Editing a nanobody against a ricin B lectin domain

The target is a ricin B lectin domain-containing protein from Marasmiineae, possibly a single domain of it: MLDVLLPLLHIRREVPSHPYINRTPFKAAVRFSFENLLSTSFTNLFAMAPTEIVQSGQTYRIINASSGTLLDLSQDDNRSIIGWPRNDGANQRWTVTWAGDGWTFKSVSSGMYLGIADNAVNGVPLIAKQDPTIWHIWHDQMNNENYRVYIPNTVQNWDLYDYGSKRPGDPVTLWTAWNGVHQTWKFEPV

The binder is a nanobody, numbered sequentially like the target, and starts as: QVQLQESGGGLVQAGGSLRLSCAASGSISSFDLMGWYRQAPGKQRELVAAIFSYGGTIYANSVKGRFTISRDNAANTVYLQMNSLKPEDTAVYYCNVYRKGPGYGEDDYWGQGTQVTVSS

Predicted complex (target, then binder):
């Protein structure tokens, strides 16, 4: 299933937003115009479209753009979500799936899903949970090759604590979105 | 310190419109995020709409297509246009501006709120 569309912000003259990943119009304009593609065959659409890295059912290492450490399910408790140096472990691999109204993140190591420990307030930690939590994924406005992950319809996104500390075990929390690079992430296909 | 003053609340019949204004005592161009929240009696404060410094917007599902957030940087004012109002929109509406960074630390300023009441 092709999940690659930019989020539609407000107008149709630009590349339509991915229905599953929210984007700015600038990202769409830089990479590709979907209105031009509608006059092109379906084959040309795929050949000309920039490949969206985040696709449903695919598995990724998720790397903090500031620290270079990875989104990691702690093996100490199989619950805490932390920044950790790259390793070969399944606890740093996440299967990302479109669930109809947002995305879920499933740990390859445990089968548990990314969620939050409490209500969505600043500083609440991410944790692994039995039941899936729905997330919204956006391209970062300041660097469209990076992503932000939000609780849906809120301004709170993933934040590597302490301005993106490289310290192994640094928690990943929710925080109000601002221009900090440590709130942005790279998705590396496994 | 930045002071925020909301205005434009009041009583309106269902289906009506209101425009809320939030005037800031200083420049809003330095803030990363500006927004409107609301709180009904006995409920937690919830996001209504937010606008980023670069122009992107976020809306609560319950208000999409009916409410529009905007800003006027020259007037240091954030607006909320509320159309097709429903009794469920009855709440105190709060303006918020937020910024964070090495030069700012963390600035999270709130207005005192303006009452919106939507009658059947």
């Amino acid at each position: 299933m092709l999940d690659v569309l930019l989020p539609l912000l407000h107008i149709r003259r630009e590349v339509p937003s991915h229905p599953y990943i929210n984007r700015t119009p600038f990202k769409a304009a830089v990479r590709f115009s979907f209105e031009n593609l509608l006059s092109t065959s379906f084959t040309n659409l795929f050949a000309m479209a920039p490949t969206e890295i985040v696709q449903s059912g695919q598995t990724y290492r998720i790397i903090n753009a500031s620290s270079g450490t990875l989104l990691d399910l702690s093996q100490d408790d199989n619950r805490s979500i932390i920044g950790w140096p790259r390793n070969d472990g399944a606890n740093q691999r996440w299967t990302v799936t479109w669930a109809g109204d947002g995305w879920t993140f499933k740990s390859v190591s445990s089968g548990m899903y990314l969620g939050i420990a409490d209500n969505a307030v600043n500083g609440v930690p991410l944790i692994a949970k039995q039941d899936p939590t729905i997330w919204h994924i956006w391209h970062d406005q300041m660097n469209n090759e990076n992503y932000r992950v939000y609780i849906p319809n809120t301004v709170q996104n993933w934040d590597l604590y302490d301005y993106g500390s490289k310290r192994p075990g640094d928690p990943v929390t929710l925080w109000t979105a601002w221009n900090g690079v440590h709130q942005t992430w790279k998705f590396e296909p496994v | 310190q930045v002071q925020l003053q909301e205005s434009g609340g009041g009583l309106v019949q269902a289906g009506g419109s209101l425009r809320l204004s939030c005037a800031a005592s200083g420049s809003i161009s330095s803030f990363d995020l500006m927004g409107w929240y609301r709180q009904a009696p006995g409920k937690q404060r919830e996001l209504v709409a937010a606008i980023f410094s670069y122009g992107g917007t976020i809306y609560a599902n319950s208000v999409k297509g009916r409410f529009t957030i905007s800003r006027d940087n020259a007037a240091n004012t954030v607006y909320l246009q509320m159309n097709s109002l429903k009794p469920e929109d009855t709440a105190v509406y709060y303006c918020n501006v937020y910024r964070k960074g090495p030069g700012y630390g963390e600035d999270d300023y709130w207005g005192q709120g303006t009452q919106v009441t939507v009658s059947s």

All structures and binding outcomes here are computed, not measured.

What happens when the binder takes D32G, L33T and G101Y together? In its CDR1, Asp32 lies against target Trp178 and Leu33 against target Val155, while Gly101 in CDR3 only grazes Trp178. The predicted effect is strongly negative, so the starting sequence remains the working design. The mutant has no reliable pose. Shrinking the CDR1 side chains may remove useful contact, but no single edit can be blamed.

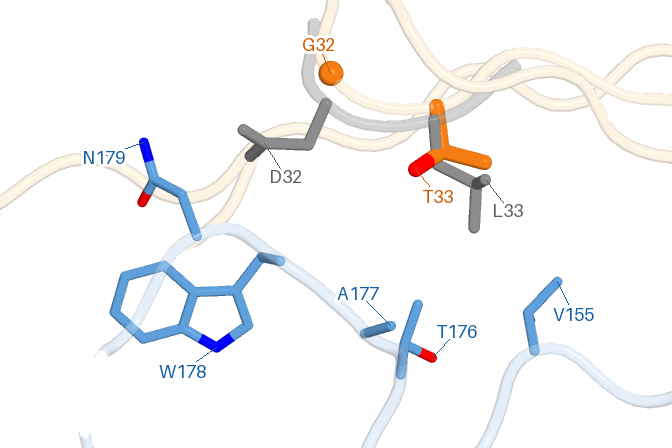
L33T and D32G, overlaid on the earlier pose near target Val155 and Trp178, with old side chains in gray, new ones in orange and target residues in blue. Throughout, dashed lines are the polar contacts of just the one model drawn; the text goes by what most predictions agree on, which may be fewer bonds.

How does a mutant with F52L, Y98G and K100Q fare? The binder's Phe52, in CDR2, touches target Ala177. In CDR3, Tyr98 hydrogen-bonds to target Trp175 and rests on Thr176 and Trp178, and Lys100 lies against target Tyr163 and Trp178. The mutant underperforms badly in silico and is dropped. No dependable pose emerges. Removing the tyrosine side chain is a plausible cause, though the other edits may contribute.

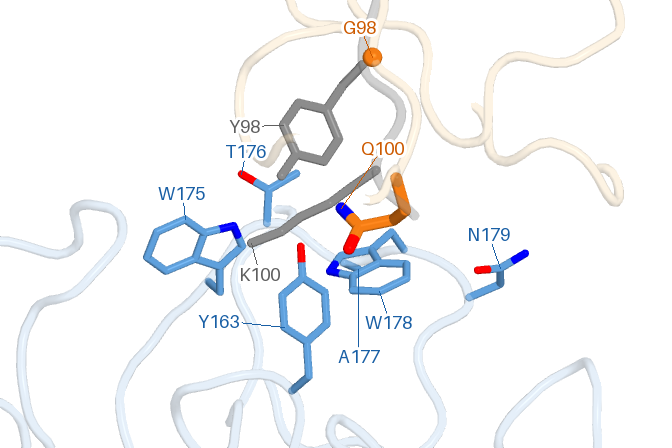
K100Q and Y98G, overlaid on the earlier pose near target Tyr163, Trp175 and Trp178.

What does Y98Q do alone, replacing the binder ring that meets target Trp175, Thr176 and Trp178? It is predicted to weaken binding greatly and is discarded. The binder's placement becomes uncertain. Glutamine can form hydrogen bonds, so the result suggests that this site also needs tyrosine's reach or its flat aromatic surface.

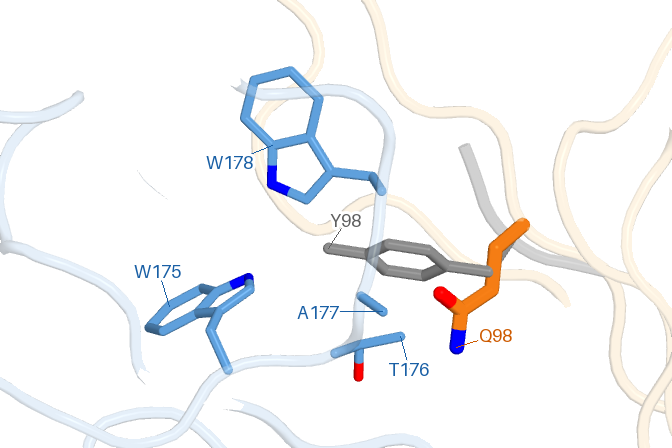
Y98Q, overlaid on the earlier pose near target Trp175, Thr176 and Trp178.

How does L33I affect the binder, whose Leu33 sits against target Val155? The predicted effect is sharply negative, and leucine stays. The mutant cannot be placed with confidence. Isoleucine is as large and as hydrophobic as leucine but branches nearer the backbone, so shape probably matters here.

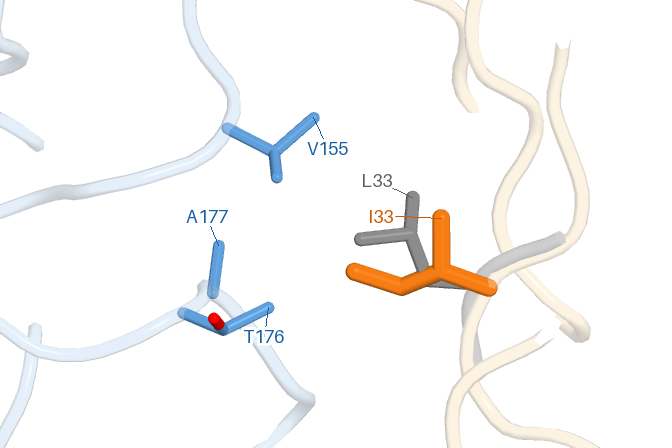
L33I, shown with target Val155, Thr176 and Ala177.

What comes of combining M34V, F52L and G55S? The binder's Phe52 touches target Ala177, while neither Met34 in CDR1 nor Gly55 in CDR2 makes lasting contact. This mutant outperforms the working design in silico and replaces it, carrying all three edits forward.

The binder's Leu52 now rests on target Tyr150 and Val155, and Ser55 lies against target Trp138 and Tyr150, with a hydrogen bond to the latter. Val34 still has no steady partner. Nearby, binder Tyr54 trades its packing on target Gln141 for a hydrogen bond between their backbones and reaches Trp178 and Asn179, while binder Ile58 leaves target Asn153 and Val155. CDR2 seems to have settled into a better seat, though this comparison cannot divide the credit among the edits.

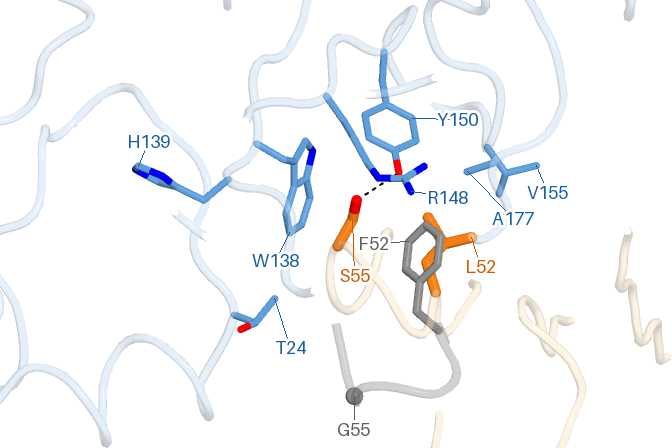
G55S and F52L, with the old binder overlaid on the new pose near target Trp138, Tyr150, Val155 and Ala177.

What is the effect of D32E, given that the binder's Asp32 rests on target Trp178? The edit is predicted to strengthen binding and joins the working design. Glu32 only brushes target Asn179 in this model. It keeps the negative charge and reaches one carbon farther, which may suit that polar neighbor, but so light a contact does not explain the gain.

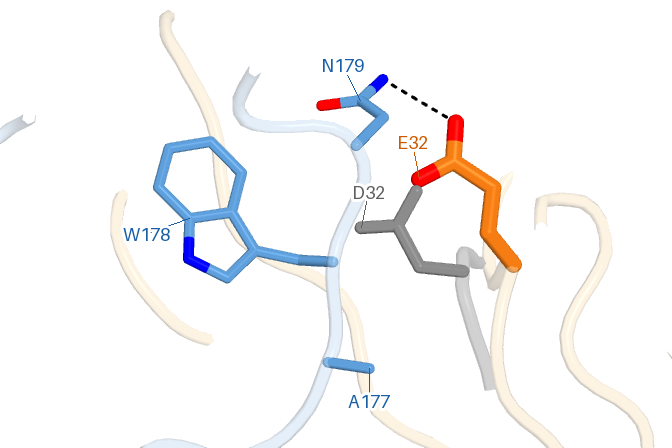
D32E, shown with target Ala177, Trp178 and Asn179.

How does Y54E turn out? The binder's Tyr54 pairs its backbone with that of target Gln141, lies against Met142, Arg148, Ala177, Trp178 and Asn179, and hydrogen-bonds to the backbone of Ala177 and Trp178. The mutant underperforms by a wide margin in silico and is set aside.

Glu54 finds no steady contact, and the pose shifts. Binder Ser55 loses target Trp138 and its hydrogen bond to Tyr150, Leu52 moves from target Val155 to Ala177, and Tyr98 gains contact with target Trp178. Although target Arg148 offers a positive charge, the site may be too enclosed for a carboxylate, which is costly to strip of water.

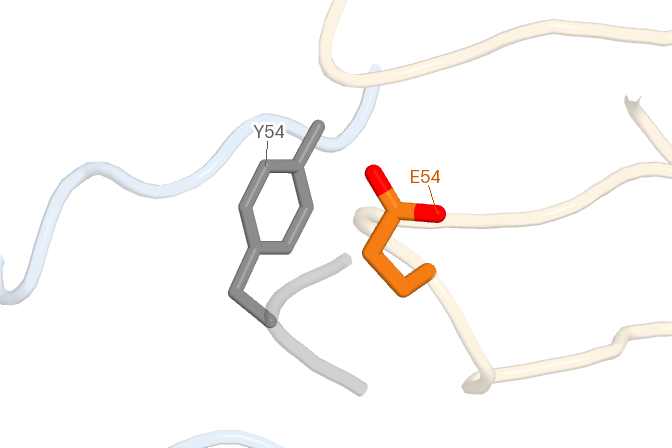
Y54E, with the old binder overlaid on the new pose and no target residue near enough to draw.

What follows from G56S, where the binder's Gly56 in CDR2 skims target Thr24 and Trp138? Binding is predicted to weaken severely, so glycine is retained. No trustworthy pose is found. Glycine allows backbone angles that other residues resist, and the loop may need that freedom or simply lack room for a side chain.

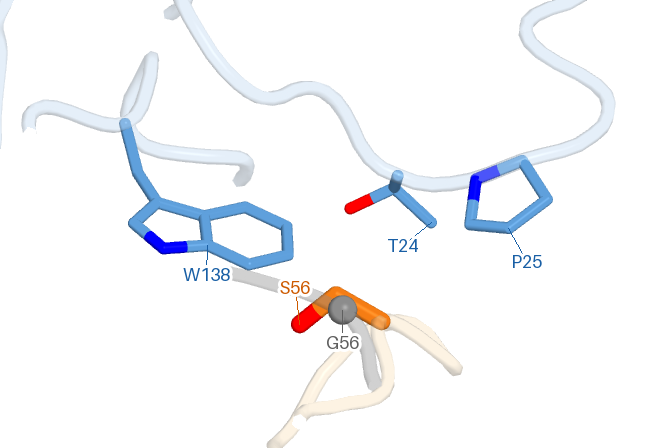
G56S, overlaid on the earlier pose near target Thr24, Pro25 and Trp138.

And A50V, at a CDR2 position where the binder's alanine just reaches target Val155? The predicted effect is heavily negative, and the working design is unchanged. The mutant has no well-defined placement. Valine's extra methyl groups may crowd Val155 or the binder side chains gathered around it.

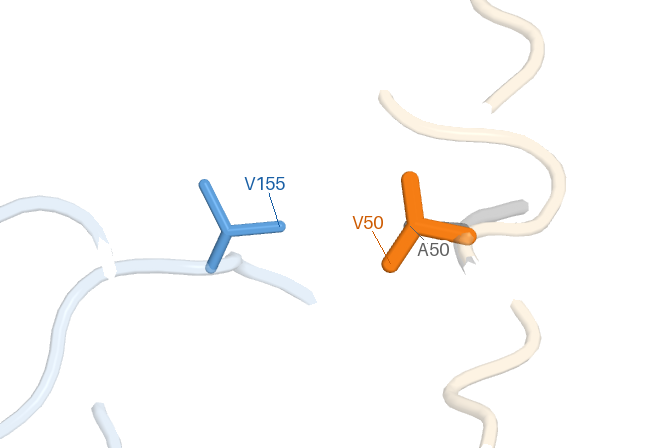
A50V, shown with target Val155.

What does S55G do in the present setting? The binder's Ser55 hydrogen-bonds through its backbone to target Thr24, touches Trp138 and Tyr150, and also hydrogen-bonds to Tyr150. The mutant falls far short of the working design in silico, so serine stays. Without it the pose is no longer reliable. Because this undoes just one of the earlier combined edits, it shows that the current design depends on Ser55, probably for its hydroxyl and for steadying the loop.

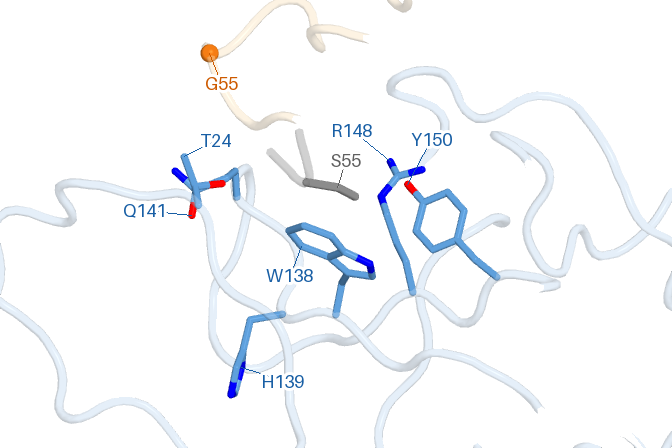
S55G, overlaid on the earlier pose near target Thr24, Trp138 and Tyr150.

How does the binder respond to S53Y, when its Ser53 in CDR2 has only a glancing contact with target Gln141? The edit is predicted to weaken binding substantially and is not kept. Tyr53 makes the same faint contact, and the framework residue Leu47 loses its hold on target Asn153. The bulky ring may disturb how the binder sits, but the contacts say little about why the loss is so large.

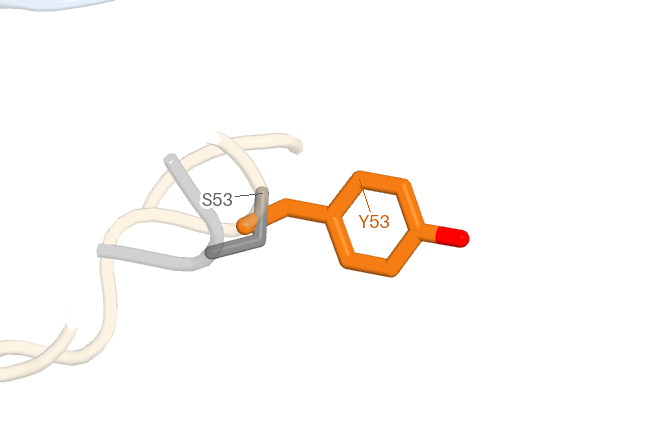
S53Y, with no target residue near enough to draw.

What about Y54V? The binder's Tyr54 has its backbone bond to target Gln141, and its ring spreads among Met142, Arg148 and Ala177 through Asn179. The predicted effect is positive, and this mutant becomes the working design.

Val54 keeps the backbone hydrogen bond and still touches target Arg148 and Asn179. It gives up Met142, Ala177 and Trp178, including the hydrogen bonds to the last two, so a broader footprint is not necessarily better. Valine favors an extended backbone and may support the pairing with Gln141. Like tyrosine, and unlike glutamate, it is uncharged and offers a nonpolar surface.

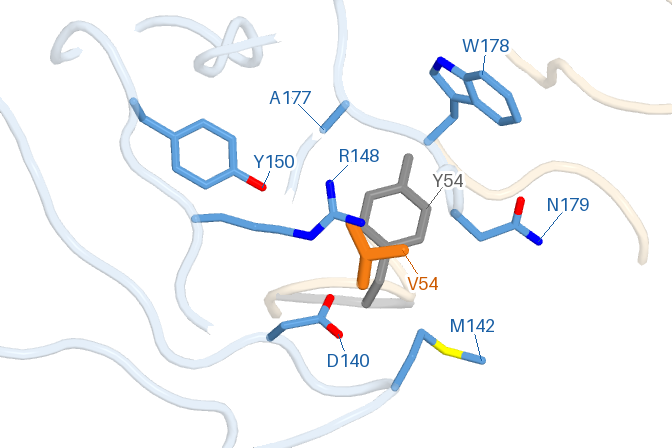
Y54V, shown with target Met142, Arg148, Ala177, Trp178 and Asn179.

What happens with L33F, at the binder leucine that meets target Val155? The mutant underperforms markedly in silico and is left behind. Its position on the target is unresolved. With isoleucine also faring poorly, the likely lesson is that this spot fits leucine's particular shape, and hydrophobicity alone is not enough.

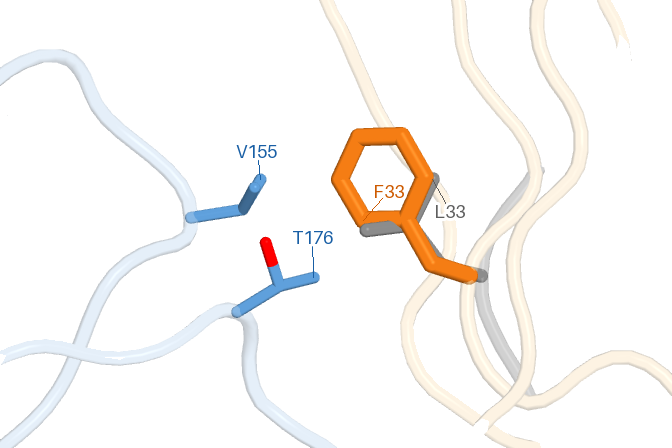
L33F, overlaid on the earlier pose near target Val155 and Thr176.

How do V54D, G56S and K100P act together? The binder's Val54 contacts target Gln141, Arg148 and Asn179, Gly56 skims target Thr24 and Trp138, and Lys100 lies on target Tyr163 and Trp178. The predicted effect is strongly negative, and none of the edits is adopted. No convincing pose results. G56S was already damaging alone, and aspartate repeats the charge that fared badly at position 54, so the proline's share is unknown.

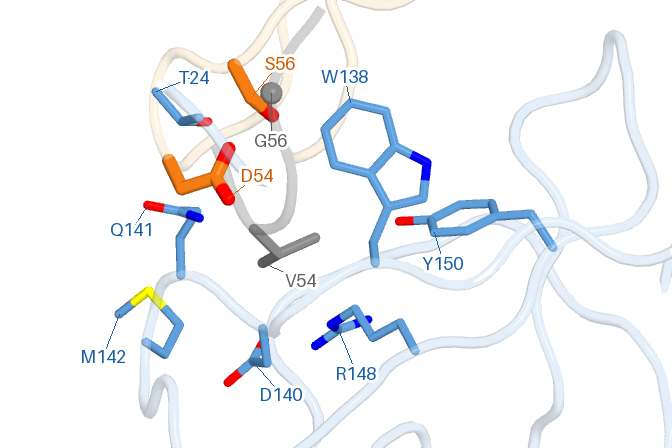
V54D and G56S, overlaid on the earlier pose near target Thr24, Trp138, Gln141 and Arg148.

What is the result of L33F, G56L and K100P? These replace the binder residues beside target Val155, beside Thr24 and Trp138, and beside Tyr163 and Trp178, respectively. The combination is predicted to weaken binding greatly and is dropped. The model cannot settle on a pose. L33F could account for that by itself, and leucine probably suits position 56 no better than serine. Proline removes lysine's long contact with the aromatic rings, but its effect is again masked.

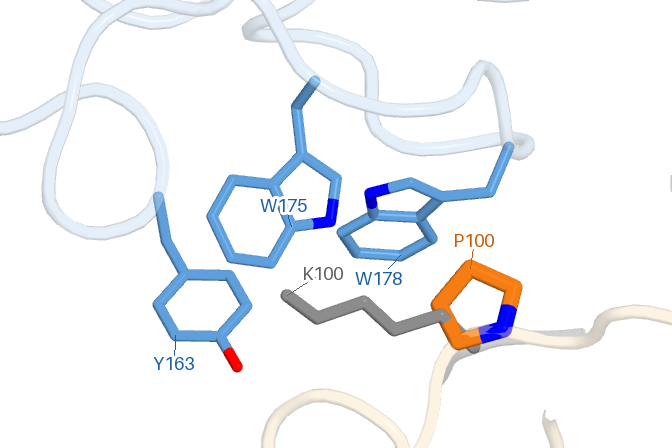
K100P, overlaid on the earlier pose near target Tyr163, Trp175 and Trp178.

How does S55P compare, replacing the binder serine that hydrogen-bonds to target Thr24 and Tyr150 and touches Trp138? It does far worse in silico, and serine remains. Pro55 still lies against Trp138 and Tyr150, but the hydrogen bonds are gone. Binder Val54 picks up target Trp138, Asp140 and Gln141, while Leu47 loses target Asn153 and Val155, and Leu52 loses Tyr150. Proline has neither a hydroxyl nor a backbone NH, which suggests that filling the space cannot replace serine's polar contacts.

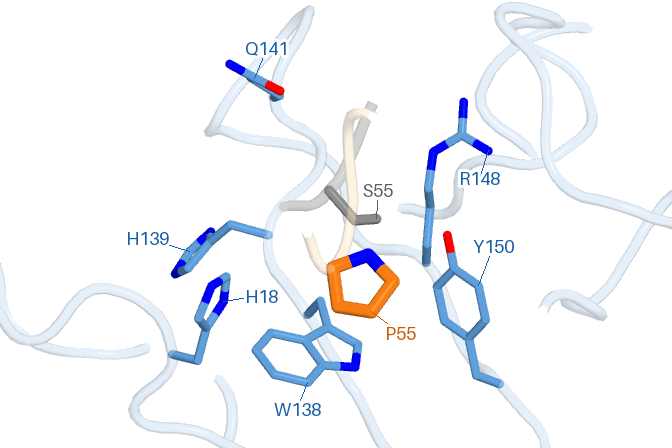
S55P, shown with target Trp138, Gln141, Arg148 and Tyr150.

What does S53N bring, where the binder's Ser53 lightly touches target Gln141? The predicted effect is about neutral, and the working design keeps serine. Asn53 brushes target Gln141 and Met142. Set beside the tyrosine result, this suggests that the position accepts a small polar residue but not a large ring.

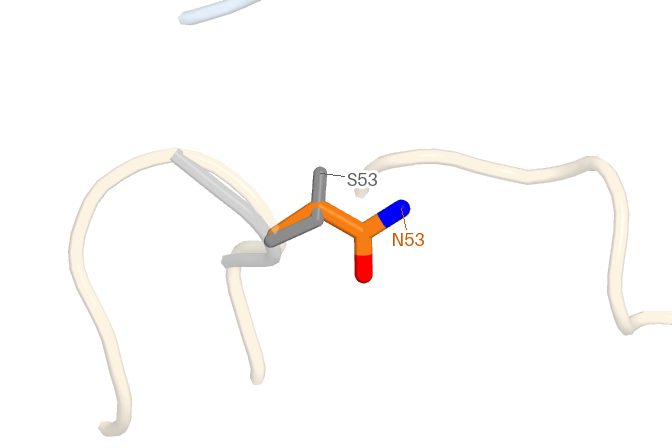
S53N, with no target residue near enough to draw.

The best design overall carries D32E, M34V, F52L, Y54V and G55S. It far outperforms the start in silico and has a confidently modelled interface. Its sequence is: QVQLQESGGGLVQAGGSLRLSCAASGSISSFELVGWYRQAPGKQRELVAAILSVSGTIYANSVKGRFTISRDNAANTVYLQMNSLKPEDTAVYYCNVYRKGPGYGEDDYWGQGTQVTVSS

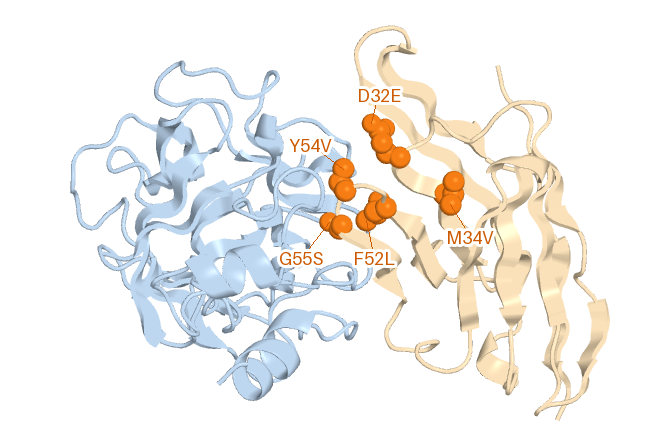
The whole final complex, with the target in pale blue, the binder in pale orange and side chains that differ from the start as orange spheres.

What does this target want from a binder? The predictions favor a CDR2 fitted closely to the target's Trp138, Gln141 and Tyr150. Binder position 55 calls for serine, which hydrogen-bonds to target Thr24 and Tyr150. Position 54 suits an uncharged residue, with valine the best tried, whose backbone pairs with target Gln141. Binder Leu52 and Ile58 add nonpolar contact with Tyr150, though neither was tested alone.

Around target Val155, the models favor leucine at binder position 33 and a small alanine at 50, with framework Leu47 alongside and Asn61 hydrogen-bonding to target Asn153. Along the target stretch from Trp175 to Asn179, they favor tyrosine at binder position 98 and glutamate at 32, which in the final model touches Trp178 and hydrogen-bonds to Asn179. Binder Lys100 lies against target Tyr163 and Trp178, but was only changed in company with other edits.

The predictions argue against reshaping the binder's Leu33, enlarging Ala50, removing the ring at 98, or placing a large ring at 53, a negative charge at 54, glycine or proline at 55, or a side chain at 56.